User: How can a nanobody cover exposed hydrophobic side chains on a largely helical surface while accommodating the charges around them? That is the problem posed by this site on a toxin from Gammaproteobacteria.

Target: MYELSEAAAKDIEQILQRSIVDFGLAQTEIYFHSLKTCLELLGENPGMGGGADDIRQGYRRFAHESHVIFYRASEQGILVVRILHKRMDANKHIEK

Starting nanobody: QVQLQESGGGLVQPGGSLRLSCAASGSISSIFLMGWYRQAPGKQRELVAAITSGGTTDYADSVKGRFTISRDNAKNTVYLQMNSLKPEDTAVYYCTALDYRTLERYWGQGTQVTVSS

Advisor: It is a matter of matching shape and charge together. The structures here are computed, and every verdict on binding is a prediction drawn from them, not a measurement. Numbering is sequential along each chain, rather than by an antibody scheme, and substitutions are always in the binder.

User: The opening round is D99N, in CDR3, where the aspartate only grazes target F32. How well does this variant bind?

Advisor: Probably less well than the start. N99 has no stable target contact, and binder T102 and E104 lose their bonds to target K36. The negative charge may help position the loop.

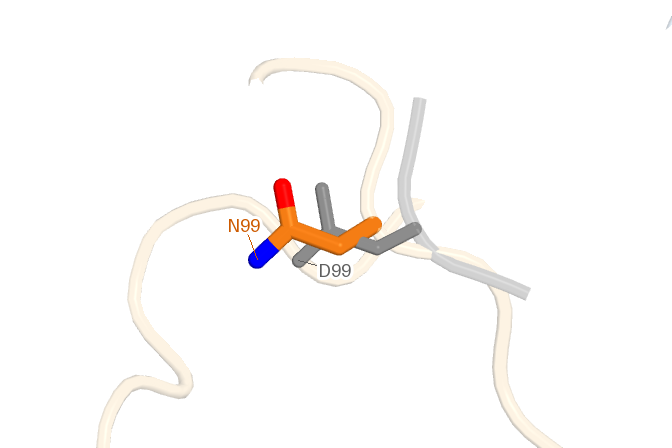
D99N, with no target residue near enough to draw; close-ups show old side chains in gray, new ones in orange and target residues in blue. Here and below, any dashes link polar atoms that lie close in one sampled model; the text goes by what most predictions agree on, which may be fewer bonds.

User: In CDR3, L98 rests against target E29 and F32, while D99 skims the latter. True or false: L98Y+D99Y binds about as well as the start.

Advisor: False; it is predicted to bind worse. Y98 keeps those contacts and adds a hydrogen bond to target E29, while Y99 stays peripheral. The contacts don't explain the drop; added bulk or the lost charge might.

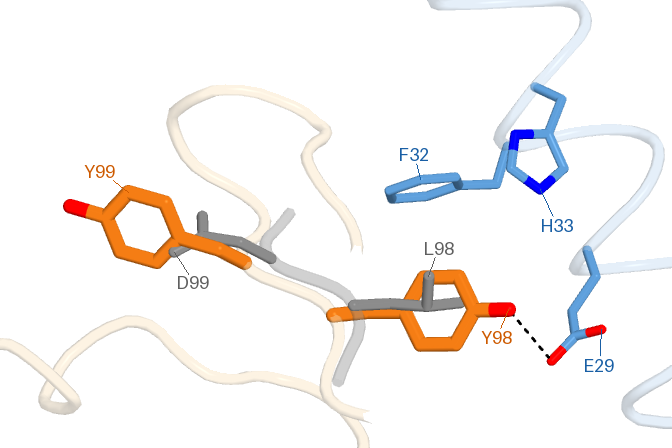
L98Y+D99Y beside target E29, F32 and H33.

User: Binder Y100 lies against target A9 and E13, hydrogen bonding to E13. Binder L103 nestles among target I12, F32, L35 and K36, with a backbone hydrogen bond to K36. Where does Y100E+L103G stand relative to the start?

Advisor: Far behind in predicted binding, with no reliable placement on the target. Glycine removes a hydrophobic side chain and glutamate may repel target E13, but their effects cannot be separated.

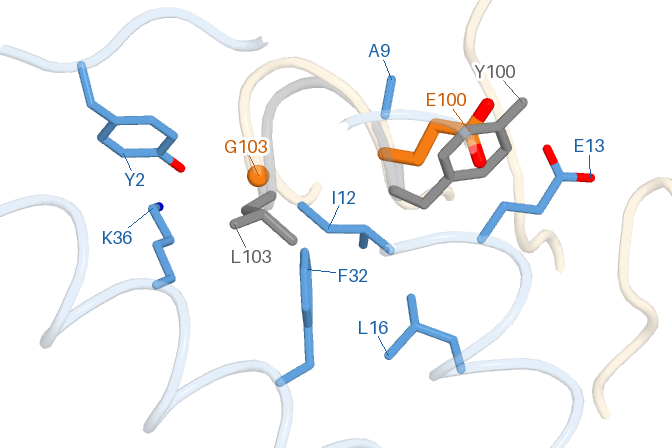
Y100E+L103G with target A9, I12, E13, F32 and K36.

User: L33, in CDR1, touches target L25, and D99 brushes target F32. How well does the nanobody bind after L33K+D99E?

Advisor: Probably less well. K33 trades the leucine contact for a salt bridge to target E29, E99 stays marginal, and binder T102 loses its bond to target K36. The salt bridge may not repay the lost hydrophobic packing, though neither substitution is isolated.

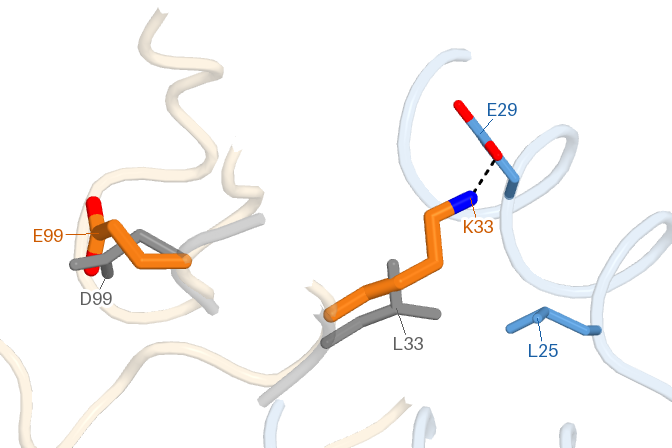
L33K+D99E with target L25 and E29.

User: S53, in CDR2, just reaches target Q17. True or false: S53N and the start bind about equally.

Advisor: True, as predicted. N53 only brushes target E13, so one marginal contact seems to replace another. The start remains the best design so far.

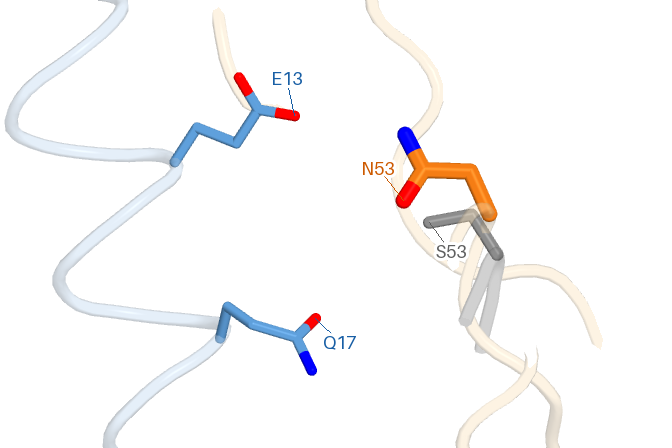
S53N near target E13 and Q17.

User: L98V shortens the side chain lying against target E29 and F32. Where does it stand?

Advisor: Behind the start in predicted binding. V98 retains target F32 but loses E29, and binder F32 parts from target F32. Reach seems to matter at position 98.

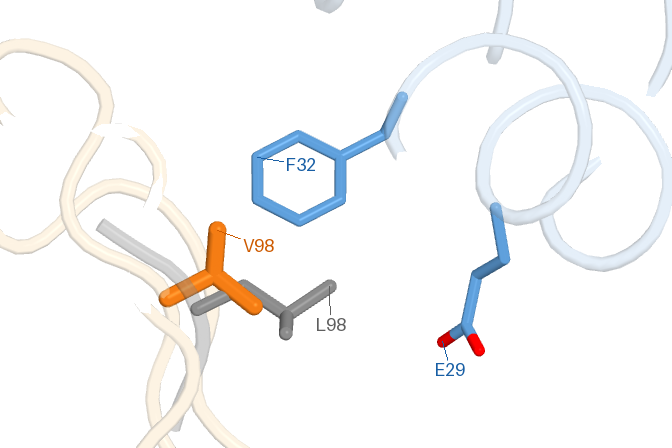
L98V with target E29 and F32.

User: Binder F32, in CDR1, sits against target L16, I20 and F32. How well does F32L bind?

Advisor: Probably less well than before. L32 touches target L16 and Q17, giving up I20 and F32. The aromatic ring likely spans this hydrophobic patch better than leucine can.

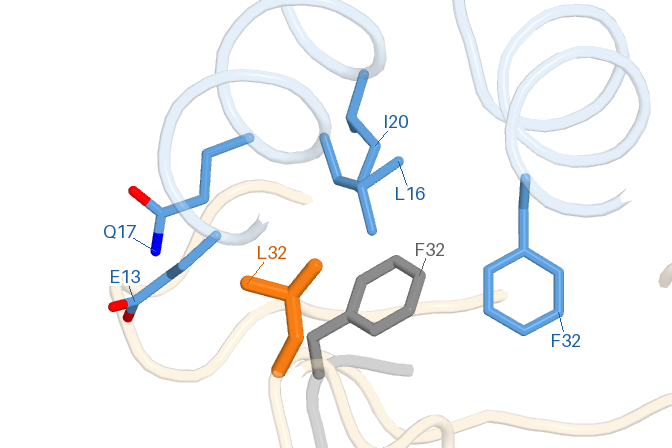
F32L with target L16, Q17, I20 and F32.

User: F32Y+L103K changes that same ring and the leucine among target I12, F32, L35 and K36. True or false: binding stays about equal.

Advisor: False; predicted binding is far worse, and the complex is too uncertain to read contacts from. Burying lysine's charge among hydrophobic residues is a plausible cost, though tyrosine's hydroxyl could also interfere.

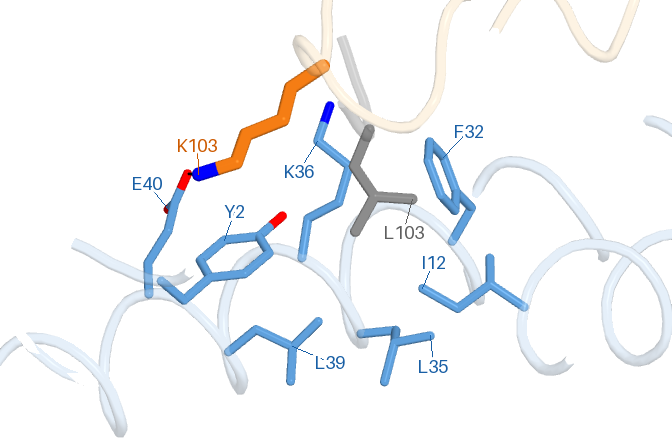
L103K with target I12, F32, L35, K36 and L39.

User: Where does D99N+L103M stand, changing the aspartate near target F32 and the leucine in that same pocket?

Advisor: Level with the start in the predictions, so it is not carried forward. N99 grazes target F32, while M103 keeps leucine's contacts and adds target Y2. Since D99N alone does worse, the flexible, hydrophobic methionine appears to compensate.

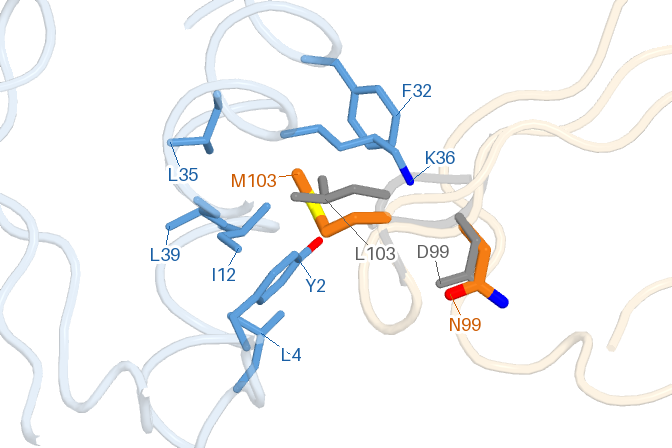
D99N+L103M with target Y2, I12, F32, L35 and K36.

User: D58, in CDR2, touches target L25, and T102, in CDR3, makes backbone hydrogen bonds to target Y2 and K36. How well does D58E+T102A bind?

Advisor: Probably better, making it the best design so far; both substitutions carry forward. E58 still touches target L25 and now hydrogen bonds to its backbone, while A102 keeps only the bond to target K36. Glutamate's extra reach may help, but the gain belongs to the pair.

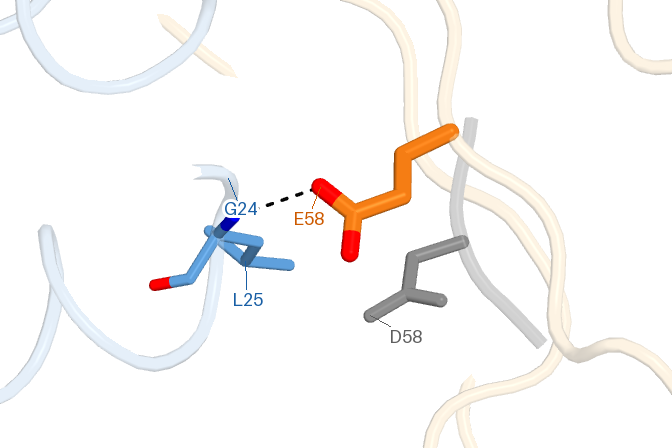
D58E beside target G24 and L25.

User: On this new background, D99R reverses the charge that grazes target F32. True or false: binding is about unchanged.

Advisor: False; it is predicted to be far worse. R99 remains peripheral, yet binder F32 loses target F32, and binder S53 and A102 lose hydrogen bonds to target Q17 and K36, respectively. This again suggests that an acid here supports the binding geometry indirectly.

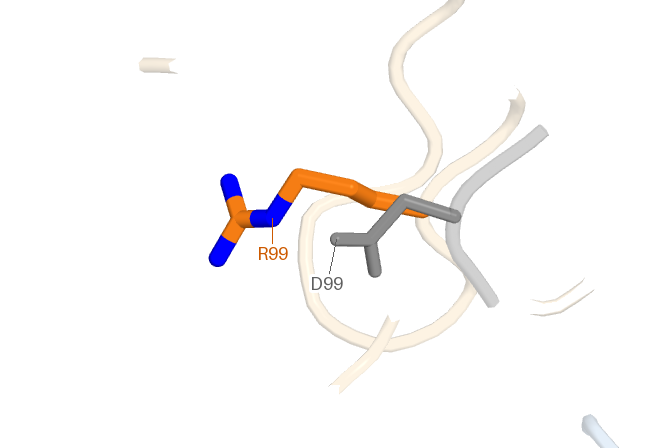
D99R, with no target residue near enough to draw.

User: Binder F32 covers target L16, I20 and F32, and R101, in CDR3, forms a salt bridge with target E6. Where does F32A+R101K stand against the best design so far?

Advisor: Far behind, by prediction. K101 keeps the salt bridge and touches target A9, but A32 makes no lasting contact. Losing the ring is the likelier cause, consistent with F32L, although this round doesn't isolate it.

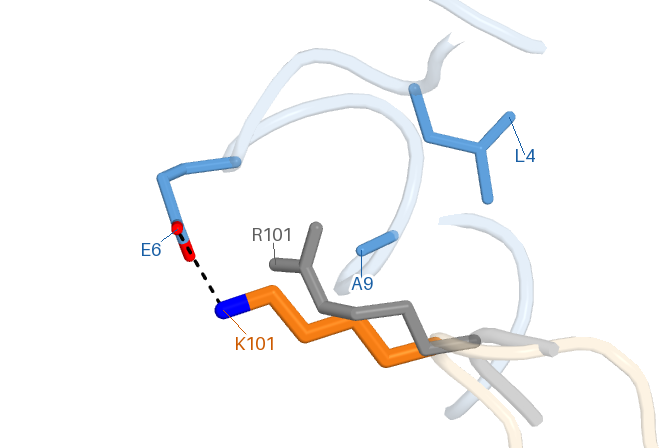
R101K with target L4, E6 and A9.

User: In the best design so far, L98 rests only on target F32. How well does it bind after L98M?

Advisor: Probably better, and M98 is kept. It contacts both target E29 and F32. A longer, flexible side chain seems to fit here, which agrees with the shorter valine doing worse.

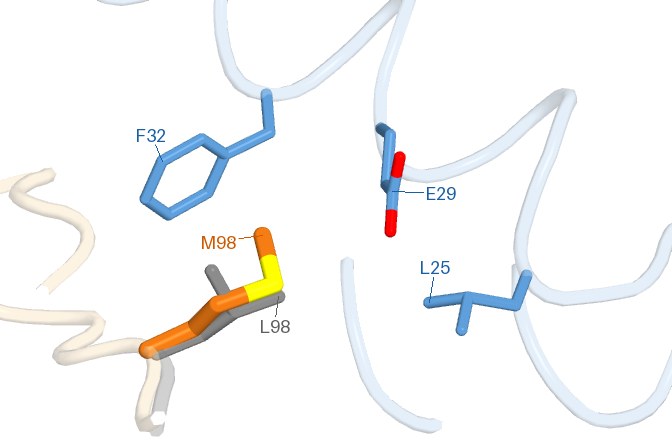
L98M with target L25, E29 and F32.

User: A102 now only skims target Y2 and K36, while L103 sits among target I12, F32, L35 and K36. True or false: A102G+L103F binds about as well as the best design so far.

Advisor: False; it is expected to bind worse. F103 keeps the pocket contacts and adds target L39, while G102 grazes target K36. Contacts alone don't explain this; the ring may crowd the pocket, or glycine may loosen the loop.

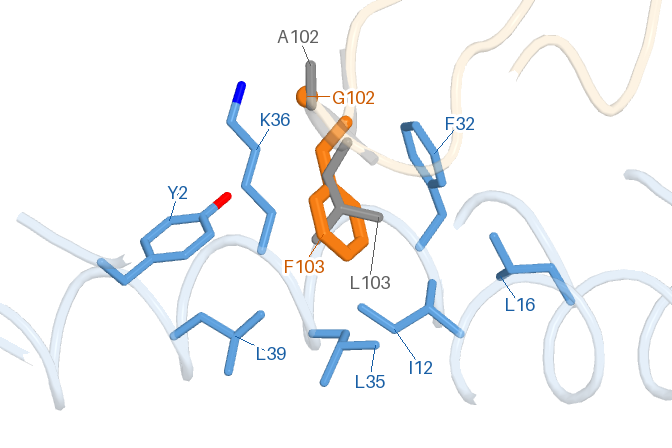
A102G+L103F with target I12, F32, L35, K36 and L39.

User: In CDR3, D99 brushes target F32 and E104 forms a salt bridge with target K36. Where does D99E+E104I stand?

Advisor: Ahead in predicted binding, so both carry forward. E99 grazes target F32, and I104 only skims target F32 and K36, giving up the salt bridge. Binder R101 and A102 gain backbone hydrogen bonds to target Y2, and R101 meets target L4, although binder L103 loses target I12. The loop may settle better against the target's strand, through either substitution or both.

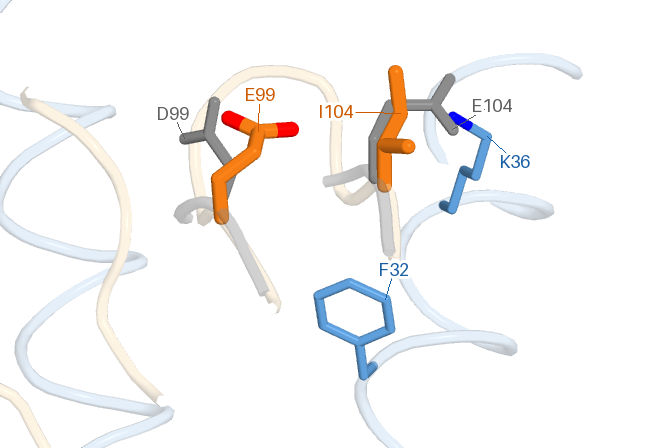
D99E+E104I with target F32 and K36.

User: Binder L33 touches target L25, and binder S53 now hydrogen bonds to target Q17. How well does L33T+S53H bind?

Advisor: Probably far less well. T33 scarcely reaches target L25, H53 has no stable partner, and binder R101 loses target Y2 and L4. These losses likely outweigh a hydrogen bond gained between binder Y100 and target E13.

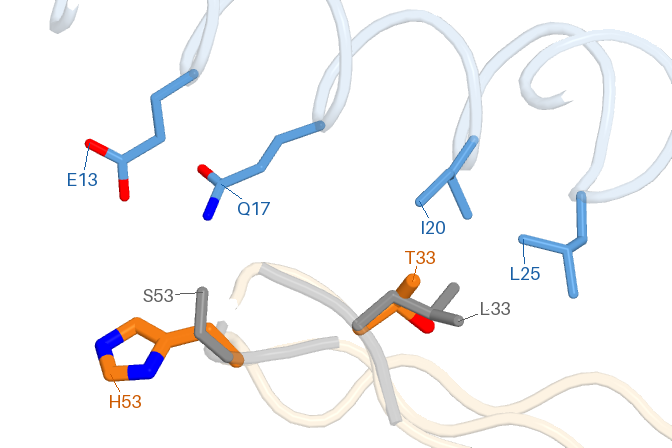
L33T+S53H with target E13, Q17, I20 and L25.

User: T56, in CDR2, rests on target V21, and L103 on target F32, L35 and K36. True or false: T56I+L103I binds about as well as the best design so far.

Advisor: False; the prediction is far worse. I56 only brushes target I20 and V21. I103 keeps leucine's partners, but binder R101 loses target Y2 and L4. Isoleucine's shape may shift the fit at either position.

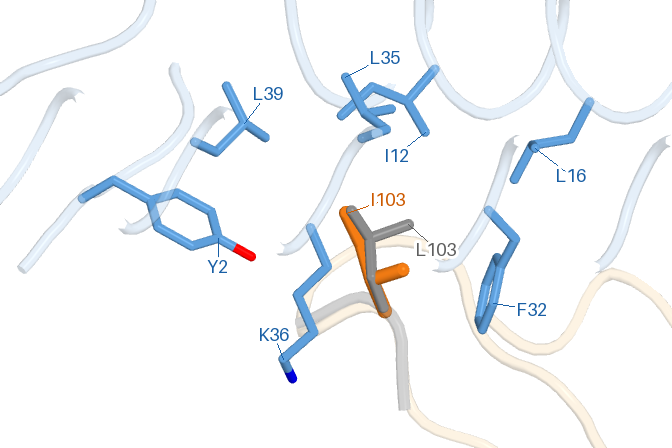
L103I with target Y2, I12, F32, L35 and K36.

User: Which design is best overall?

Advisor: The one carrying D58E+L98M+D99E+T102A+E104I, predicted to bind far better than the start, with a confidently modelled interface.

Its sequence: QVQLQESGGGLVQPGGSLRLSCAASGSISSIFLMGWYRQAPGKQRELVAAITSGGTTEYADSVKGRFTISRDNAKNTVYLQMNSLKPEDTAVYYCTAMEYRALIRYWGQGTQVTVSS

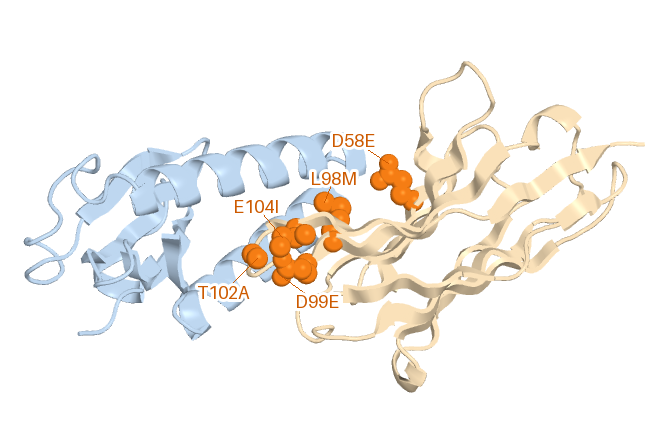
The final complex, with the target pale blue, the binder pale orange and side chains that differ from the start as orange spheres.

User: What does this target want from a binder?

Advisor: The predictions favor a closely fitted hydrophobic center. That means phenylalanine at binder position 32 across target L16, I20 and F32, leucine at 33 against target L25, and methionine at 98 reaching target E29 and F32. Position 103 suits leucine, or perhaps methionine, beside target F32, L35 and K36.

Polar contacts surround this center in the favored design. Binder R101 and R105 pair with target E6 and E29, binder T52 and S53 hydrogen bond to target Q17, and binder E58 reaches the backbone of target L25. Binder Y100 covers target A9 and E13, while positions 101 and 102 make backbone hydrogen bonds to target Y2.

The predictions also favor an acid at binder position 99, despite its minimal contact. They disfavor shrinking 32 or 98, putting a positive charge at 99 and, on evidence from paired substitutions only, making 33 polar or placing glycine, lysine, phenylalanine or isoleucine at 103.